# Designing a minibinder against a bacterial dehydratase

The target is a protein dehydratase from Gammaproteobacteria: MMTIDFKDNDALQSLVTSDFSDWSGSFTIDQQLISDFAEMTGDDMWMHVDEEKCAKESPYGCTIAHGFLILSLLPKMPNEKSLIGDISGYSFMMNYGSDRLRFSGAVTVGSTIHSRSRIKAIEVTEKNTRITLEQHVHVVGEERPALIYELTMVLM

The starting binder is: DDEFDKYYKLEKEEFKEFKEELAKENGLSLEEVEKIVDDFVEKNPQYFELYELMIGLAEHFRERRKQ

Here is the predicted structure of the unmutated complex.
Amino acid sequence: MMTIDFKDNDALQSLVTSDFSDWSGSFTIDQQLISDFAEMTGDDMWMHVDEEKCAKESPYGCTIAHGFLILSLLPKMPNEKSLIGDISGYSFMMNYGSDRLRFSGAVTVGSTIHSRSRIKAIEVTEKNTRITLEQHVHVVGEERPALIYELTMVLM
Amino acid sequence: DDEFDKYYKLEKEEFKEFKEELAKENGLSLEEVEKIVDDFVEKNPQYFELYELMIGLAEHFRERRKQ
Repeated sequence: MMTIDFKDNDALQSLVTSDFSDWSGSFTIDQQLISDFAEMTGDDMWMHVDEEKCAKESPYGCTIAHGFLILSLLPKMPNEKSLIGDISGYSFMMNYGSDRLRFSGAVTVGSTIHSRSRIKAIEVTEKNTRITLEQHVHVVGEERPALIYELTMVLM
Repeated sequence: DDEFDKYYKLEKEEFKEFKEELAKENGLSLEEVEKIVDDFVEKNPQYFELYELMIGLAEHFRERRKQ
């Protein structure tokens, strides 16, 4: 199977695209999960945990997930095909961090979520290769993402 | 171009519309709402996202009406 060396800048640029992947597998968020996250993190504001108050007083009529919970659930929504699976020659890969994250929509309890990703940029240096993945999380059937996130991966 | 800029701009318009609706619902000028919102935001840093803040503000204005 042919692969692209992680230092081959010209070949690697062919992976950079404005086109998002196919949808990931989906994941359904329930109240128990939201309430567990609230307890774990201490972020137990009423809009996340108080189902009765939300039914009466929230514009959503129900609780909503924390934005950070949605971010933390990305491993539950993996790409079907690895976006970097065609890259070879490195001995180490690190999730380096992120320059940008935006919580762009609420996710109500009971929603099913999935994600799409693309390789936004690849930068080859003498020491390593930096890959910026742009990841969007949507409620299934919603055109507007609930979360957008730029993950930086480093290959060396 | 950039998806981050696109949704930032959409969120700003949504919040503006939300504040306009608060003004109508409460018989206040937009200027009065802006001052109440600014004070609320300063005192309530626990609202990490716009949609949480909007829910919190809706509650805040409902409680103001009861007084």

Nothing here was measured: every structure and every effect on binding comes from a computational prediction.

Round 1. Ile55 to Gln, in the binder's third helix, leaves predicted binding about the same. Gln keeps Ile's contacts with the target's Trp46, Met47, Pro59 and Tyr60 and adds a hydrogen bond to Ser58, while binder Arg62 loses one to the target's backbone. The starting design remains the parent.

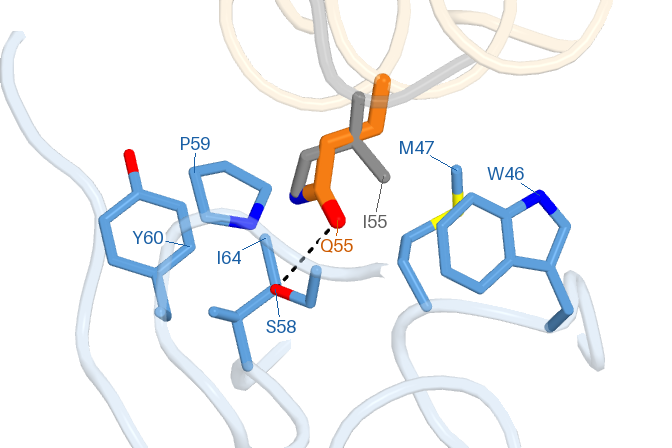
Ile55 to Gln, with the old side chain in gray, the new in orange, and target residues including Trp46, Ser58 and Tyr60 in blue. Only one of the repeated predictions is pictured each time, with dashes for its possible hydrogen bonds; some don't hold up in repeat predictions, and the text doesn't count them.

Round 2. Phe48 to Asn, Ile55 to Met and Glu59 to Trp are together neither favored nor disfavored, so the parent stays. Binder position 48, in a loop, had little contact to lose. Met55 trades the target's Pro59 for Ile64, and Trp59 lies against target Trp46, Lys53 and Glu57 without Glu's hydrogen bond or salt bridge.

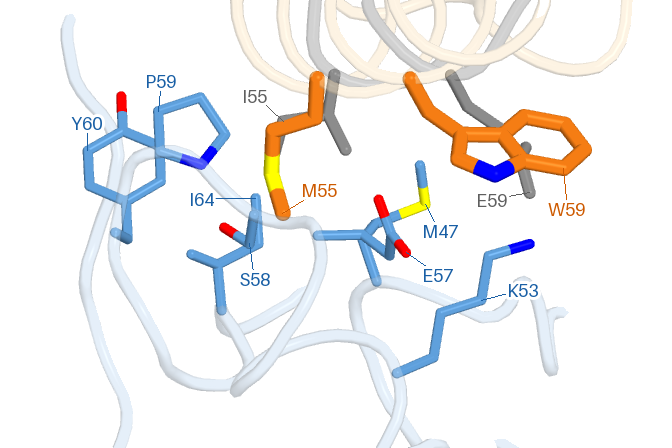
Ile55 to Met and Glu59 to Trp, near target Lys53, Glu57, Tyr60 and Ile64.

Round 3. Glu49 to Ile, in the loop before the third helix, is predicted to boost binding. Ile gives up a hydrogen bond to the backbone of target Gly67 but stays against Phe103, where a hydrophobic neighbor probably fits better than a charge. Nearby, binder Phe48 gains contact with target Phe68, and binder Tyr51 with Ile64. This becomes the parent.

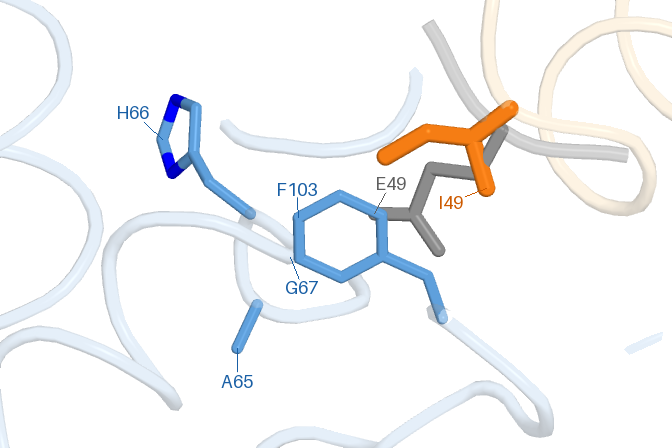
Glu49 to Ile, beside target Gly67 and Phe103.

Round 4. Phe4 to Arg, Tyr47 to Phe, Glu52 to Ala and Arg62 to His are strongly disfavored by the calculation, which finds no reliable placement for the binder. One suspect is Arg4, in the first helix: it puts a positive charge where an aromatic ring lay against the target's Arg100, Arg102 and Ile148. Ala52 also cannot make Glu's hydrogen bond to target His48.

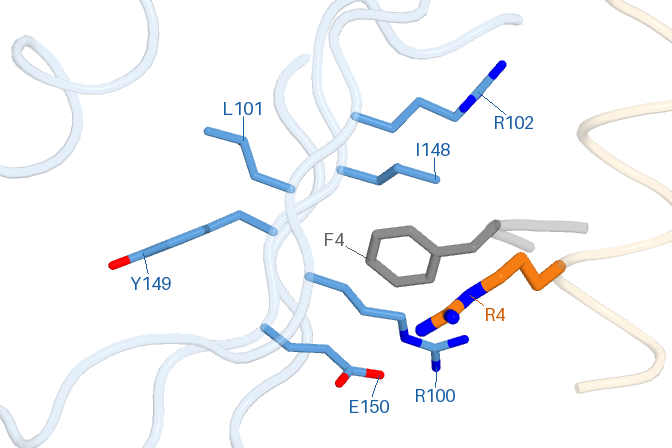
Phe4 to Arg, overlaid on the parent's pose near target Arg100, Arg102 and Ile148.

Round 5. Glu3 to Tyr, Phe4 to Met, Leu10 to Tyr and Tyr47 to Arg are predicted to diminish binding. The new tyrosines pack against the target's Phe20 and Arg144, but Met4 misses Tyr149, and Arg47 lets go of Met45 and Met47. The lost aromatic packing may outweigh the gains, and the parent stands.

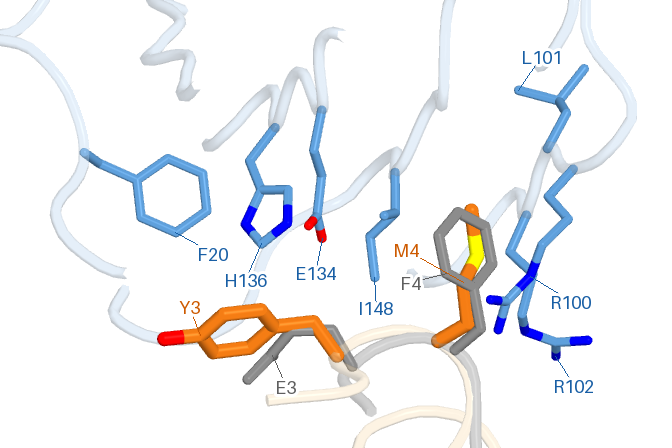
Phe4 to Met and Glu3 to Tyr, with target Phe20, Arg100, His136 and Ile148.

Round 6. With Asp2 to Ile, Phe48 to Leu, Glu52 to Asp and Ile55 to Leu, predicted binding falls sharply. The complex is too uncertain to read new contacts from. Near the binder's N terminus, Ile2 cannot replace Asp's salt bridges to target Arg100 and Lys120, though any of the substitutions could contribute.

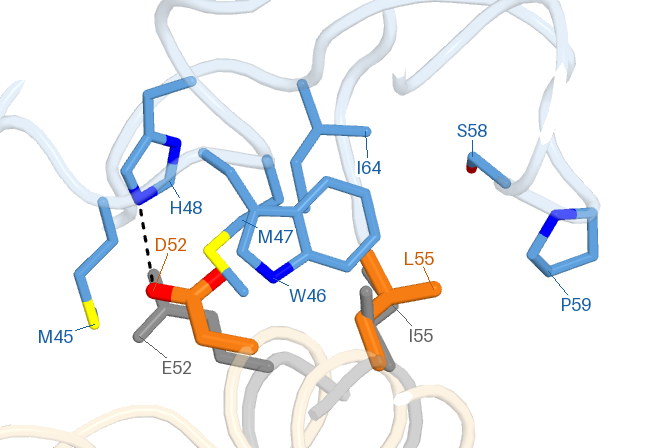
Ile55 to Leu and Glu52 to Asp, near target Met47, His48 and Pro59.

Round 7. Gln46 to Asn, Tyr47 to Phe and Arg62 to Asn make no real difference to the prediction, and the parent is kept. The two loop positions drop their contacts with the target's Met45 and Met47, while Asn62, in the third helix, holds target Glu57 by a hydrogen bond instead of a salt bridge. Those original contacts look dispensable, although extra packing by binder Ile55 and Ala58 may compensate.

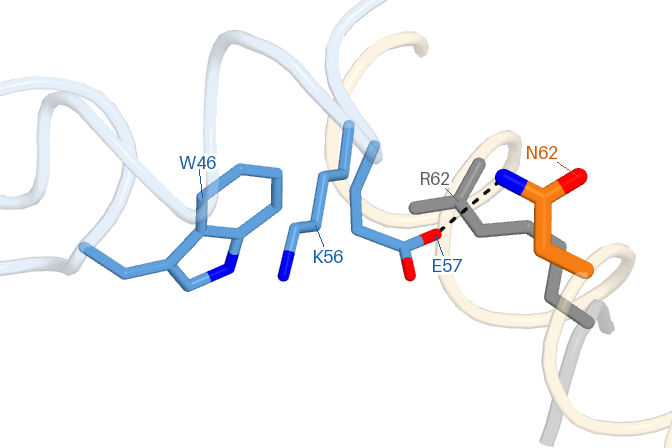
Arg62 to Asn, beside target Lys56 and Glu57.

Round 8. The calculation heavily disfavors Tyr7 to Phe, Phe48 to Trp, Tyr51 to Phe and Glu52 to Leu. No dependable pose emerges. Both tyrosines keep their rings and lose only a hydroxyl, while Trp48 adds bulk beside target Phe68 and Leu52 cannot hydrogen-bond to target His48. The individual costs cannot be separated.

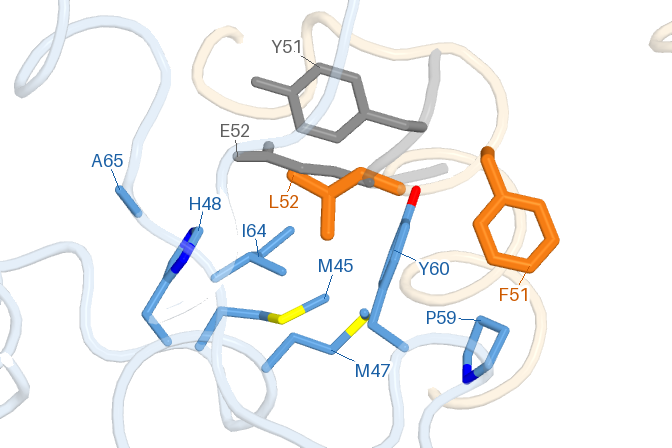
Tyr51 to Phe and Glu52 to Leu, near target Met47, His48 and Ile64.

Round 9. Asp2 to Gln, Phe4 to Leu, Glu14 to Lys and Arg62 to Glu are predicted to diminish binding greatly, and the binder's position becomes uncertain. Charge is a plausible cause. Judging by the parent, Lys14 would face the target's Arg144 and Glu62 its Glu57, turning attraction into repulsion, while Gln2 has no charge to offer target Arg100 and Lys120.

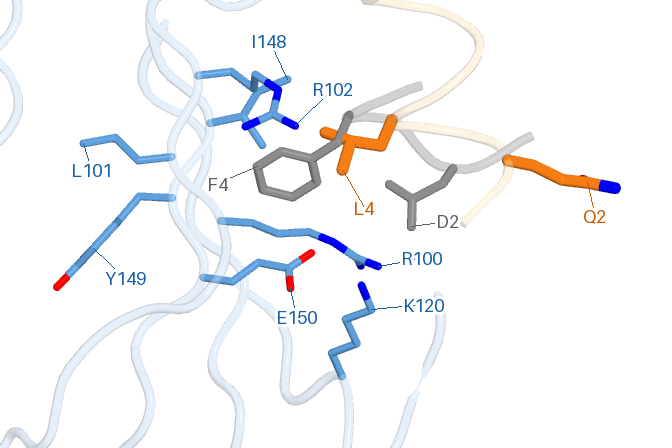
Phe4 to Leu and Asp2 to Gln, with target Arg100, Lys120 and Ile148.

Round 10. Tyr7 to Glu, Leu10 to Trp, Glu52 to Lys and Glu59 to Asp come out strongly disfavored. With no trustworthy complex, the clues lie in the parent. Glu7 removes a first-helix ring that rested on target Pro145 and Ile148, Lys52 reverses the charge next to target His48, and the shorter Asp59 may struggle to reach target Lys53.

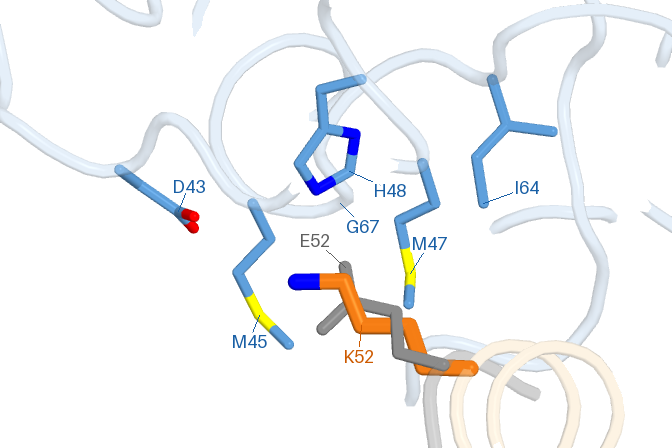
Glu52 to Lys, near target Asp43, Met47 and His48.

Round 11. A steep drop in predicted binding follows Phe4 to Arg, Leu10 to Glu and Phe48 to Trp. The binder again finds no convincing position. Arg4 appears here with different partners than in round 4, adding to the suspicion that the target's arginine-flanked patch rejects it, though Trp48 was also in a disfavored set.

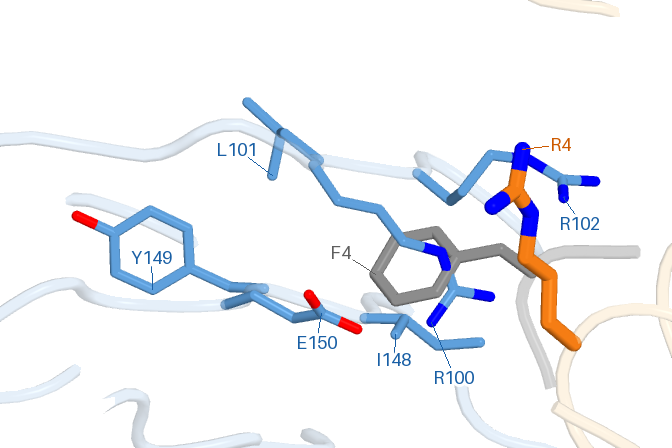
Phe4 to Arg, among target Arg100, Arg102, Ile148 and Tyr149.

Round 12. Phe4 to Ile, Glu14 to Ile, Ile49 to Ser and Glu59 to Val are predicted to diminish binding substantially. Ile4 covers less of the target's strands, losing Leu101, Arg102 and Tyr149. Ile14 and Val59 give up salt bridges to target Arg144 and Lys53, and Ser49 offers target Phe103 little hydrophobic surface. The losses probably add up, and the round 3 design is still the parent.

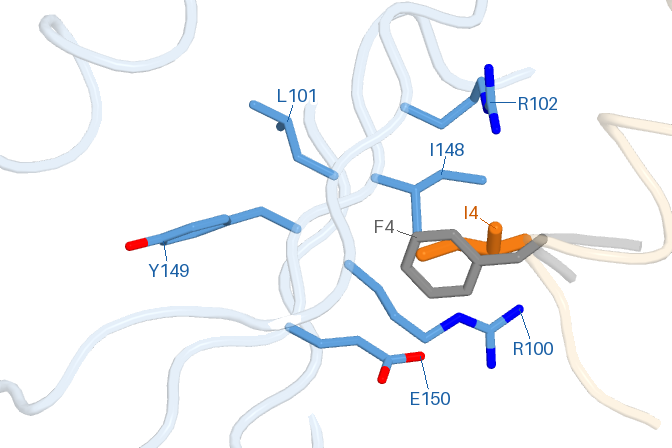
Phe4 to Ile, with target Arg100, Arg102, Ile148 and Glu150.

Round 13. Asp2 to Trp, Gln46 to Glu, Glu52 to Gln and Glu59 to His are disfavored by a wide margin, with no well-defined pose. The set strips the acids that engaged the target's Arg100, Lys120, His48 and Lys53. Since Trp59 was tolerated in round 2, binder positions 2 and 52 are likelier culprits than 59.

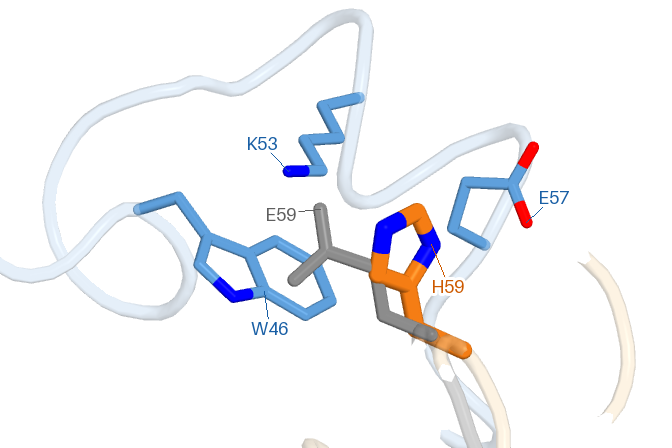
Glu59 to His, near target Trp46, Lys53 and Glu57.

Round 14. Tyr8 to Asp, Glu11 to Gln and Lys66 to Arg are favored by the calculation. In the first helix, Asp8 adds a salt bridge to target Arg102, where Tyr only packed. Gln11 gives up Glu's salt bridges but hydrogen-bonds to target Arg102 and the backbone of Phe103, which its amide can do as either donor or acceptor. Arg66 makes no lasting contact, so the first two substitutions probably matter most. All three pass into the new parent.

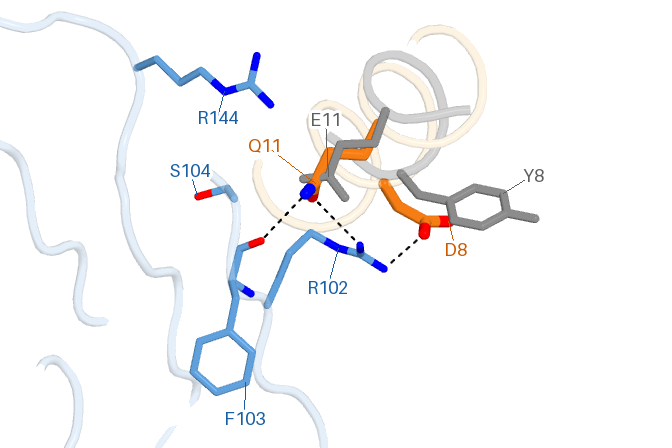
Glu11 to Gln and Tyr8 to Asp, beside target Arg102, Phe103 and Ser104.

Round 15. Asp2 to Glu, Glu3 to Arg, Phe48 to Leu and Glu52 to Asp are predicted to diminish binding severely. Glu2 keeps its charge yet loses the salt bridges to target Arg100 and Lys120, suggesting that length matters too. Arg3 pairs with target Glu134 but sits near Arg118, and Leu48 loses target Phe68. Asp52 still hydrogen-bonds to target His48.

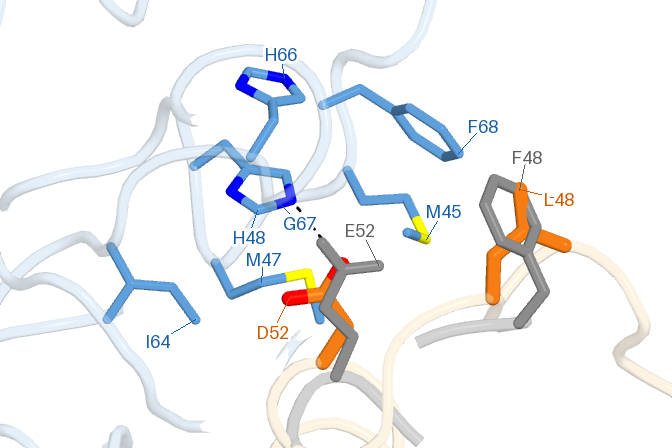
Glu52 to Asp and Phe48 to Leu, near target Met47, His48 and Phe68.

Round 16. Asp8 to Tyr, Gln11 to Glu and Ile49 to Glu are strongly disfavored. They restore the starting sequence apart from Arg66, which evidently cannot sustain the gains alone. Position 8 loses its salt bridge to target Arg102, position 11 loses its hydrogen bond to the target's backbone, and a charge returns beside target Phe103. The round 14 parent stays.

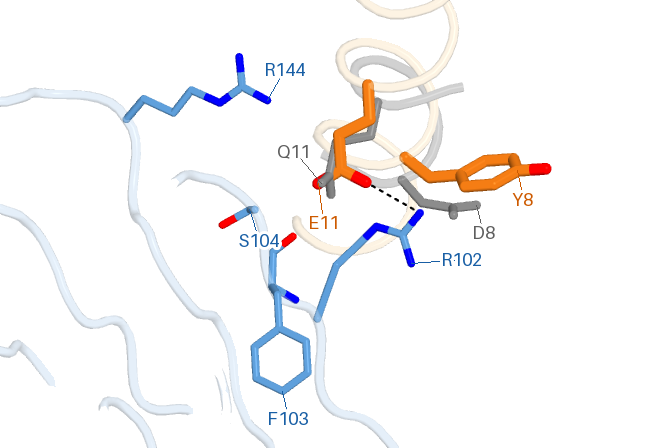
Gln11 to Glu and Asp8 to Tyr, with target Arg102, Phe103 and Ser104.

Round 17. Glu3 to Asp, at the start of the first helix, leaves the prediction essentially unchanged and is not kept. Either acid rests against target His136. Asp also comes close to the like-charged target Glu134, at no apparent cost.

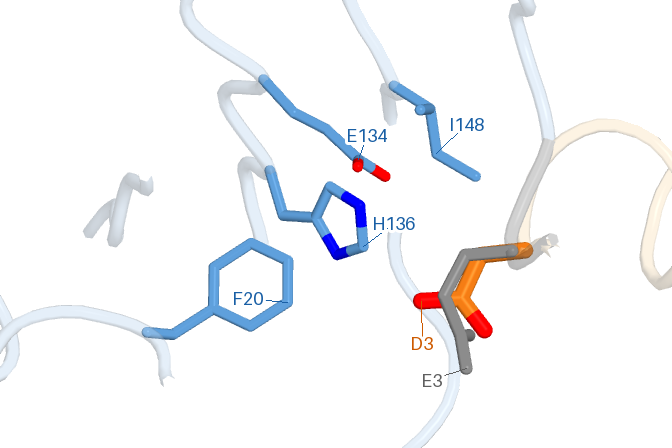
Glu3 to Asp, near target Glu134 and His136.

Round 18. Asp1 to Glu, Glu3 to Asp, Glu14 to Asp and Arg62 to Ser are together predicted to boost binding, giving a new parent. Glu1 stays clear of the target, Asp14 preserves the salt bridge to target Arg144, and Ser62 swaps a salt bridge to target Glu57 for a hydrogen bond. Binder Phe4 picks up target Glu134, Tyr149 and Glu150 while losing Leu101. Asp3 alone was neutral, and the contacts do not clearly explain the gain.

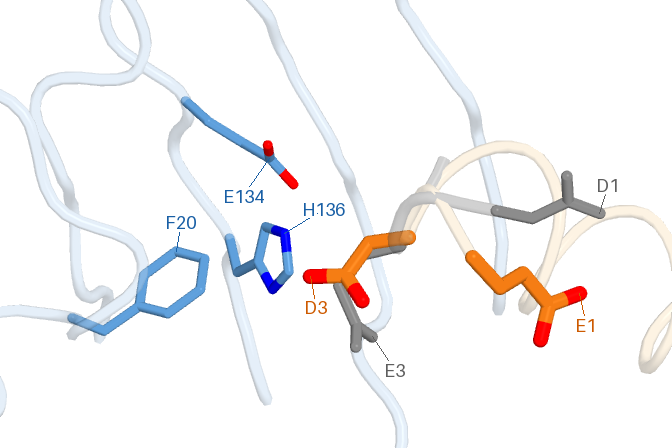
Glu3 to Asp and Asp1 to Glu, with target Phe20, Glu134 and His136.

Round 19. The calculation strongly disfavors Asp2 to Trp, Asp8 to Leu, Leu10 to Lys and Asp14 to Ile, and cannot place the binder with confidence. The acids that paired with target Arg100, Lys120, Arg102 and Arg144 are gone, and Lys10 would add a positive charge beside Arg144. Lost charge complementarity is the likely reason.

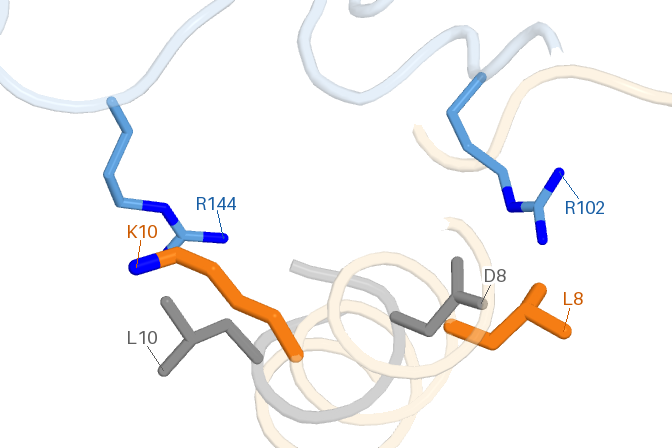
Asp8 to Leu and Leu10 to Lys, overlaid on the parent's pose near target Arg102 and Arg144.

The best design is the round 18 parent, which combines the substitutions of rounds 3, 14 and 18. It has a confidently modelled interface and is predicted to bind far better than the start.

Its sequence is: EDDFDKYDKLQKEDFKEFKEELAKENGLSLEEVEKIVDDFVEKNPQYFILYELMIGLAEHFSERRRQ

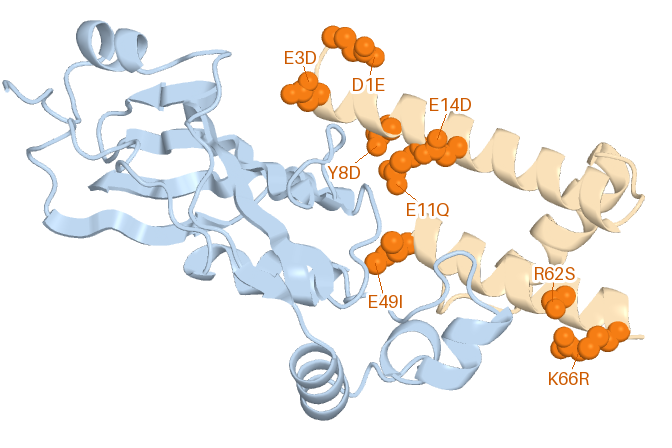
The final complex, with the target in pale blue, the binder in pale orange and side chains that differ from the start as orange spheres.

Against the target's basic patch, the predictions favor an acidic N-terminal segment and first helix: Asp2 for target Arg100 and Lys120, Asp8 for Arg102, and an acid at 14 for Arg144. They favor aromatic rings at binder positions 4 and 7, both against target Ile148, and a neutral Gln11 that reaches the backbone of target Phe103.

Further along the binder, the predictions favor hydrophobic Ile49 on target Phe103, the one improvement traced to a single substitution. Binder Tyr51 packs alongside it, Glu52 hydrogen-bonds to target His48, and position 55 covers target Trp46, Met47 and Tyr60, with Ile, Met or Gln all acceptable. Binder positions 46, 47, 59 and 62 allow some variation.

The predictions argue against positive charges facing the target's arginines, a return to Glu at binder position 49, and replacing binder Asp2, Phe4, Tyr7 or Glu52. Every variant altering one of those four was disfavored, but always with other substitutions present, so the importance of each remains an inference.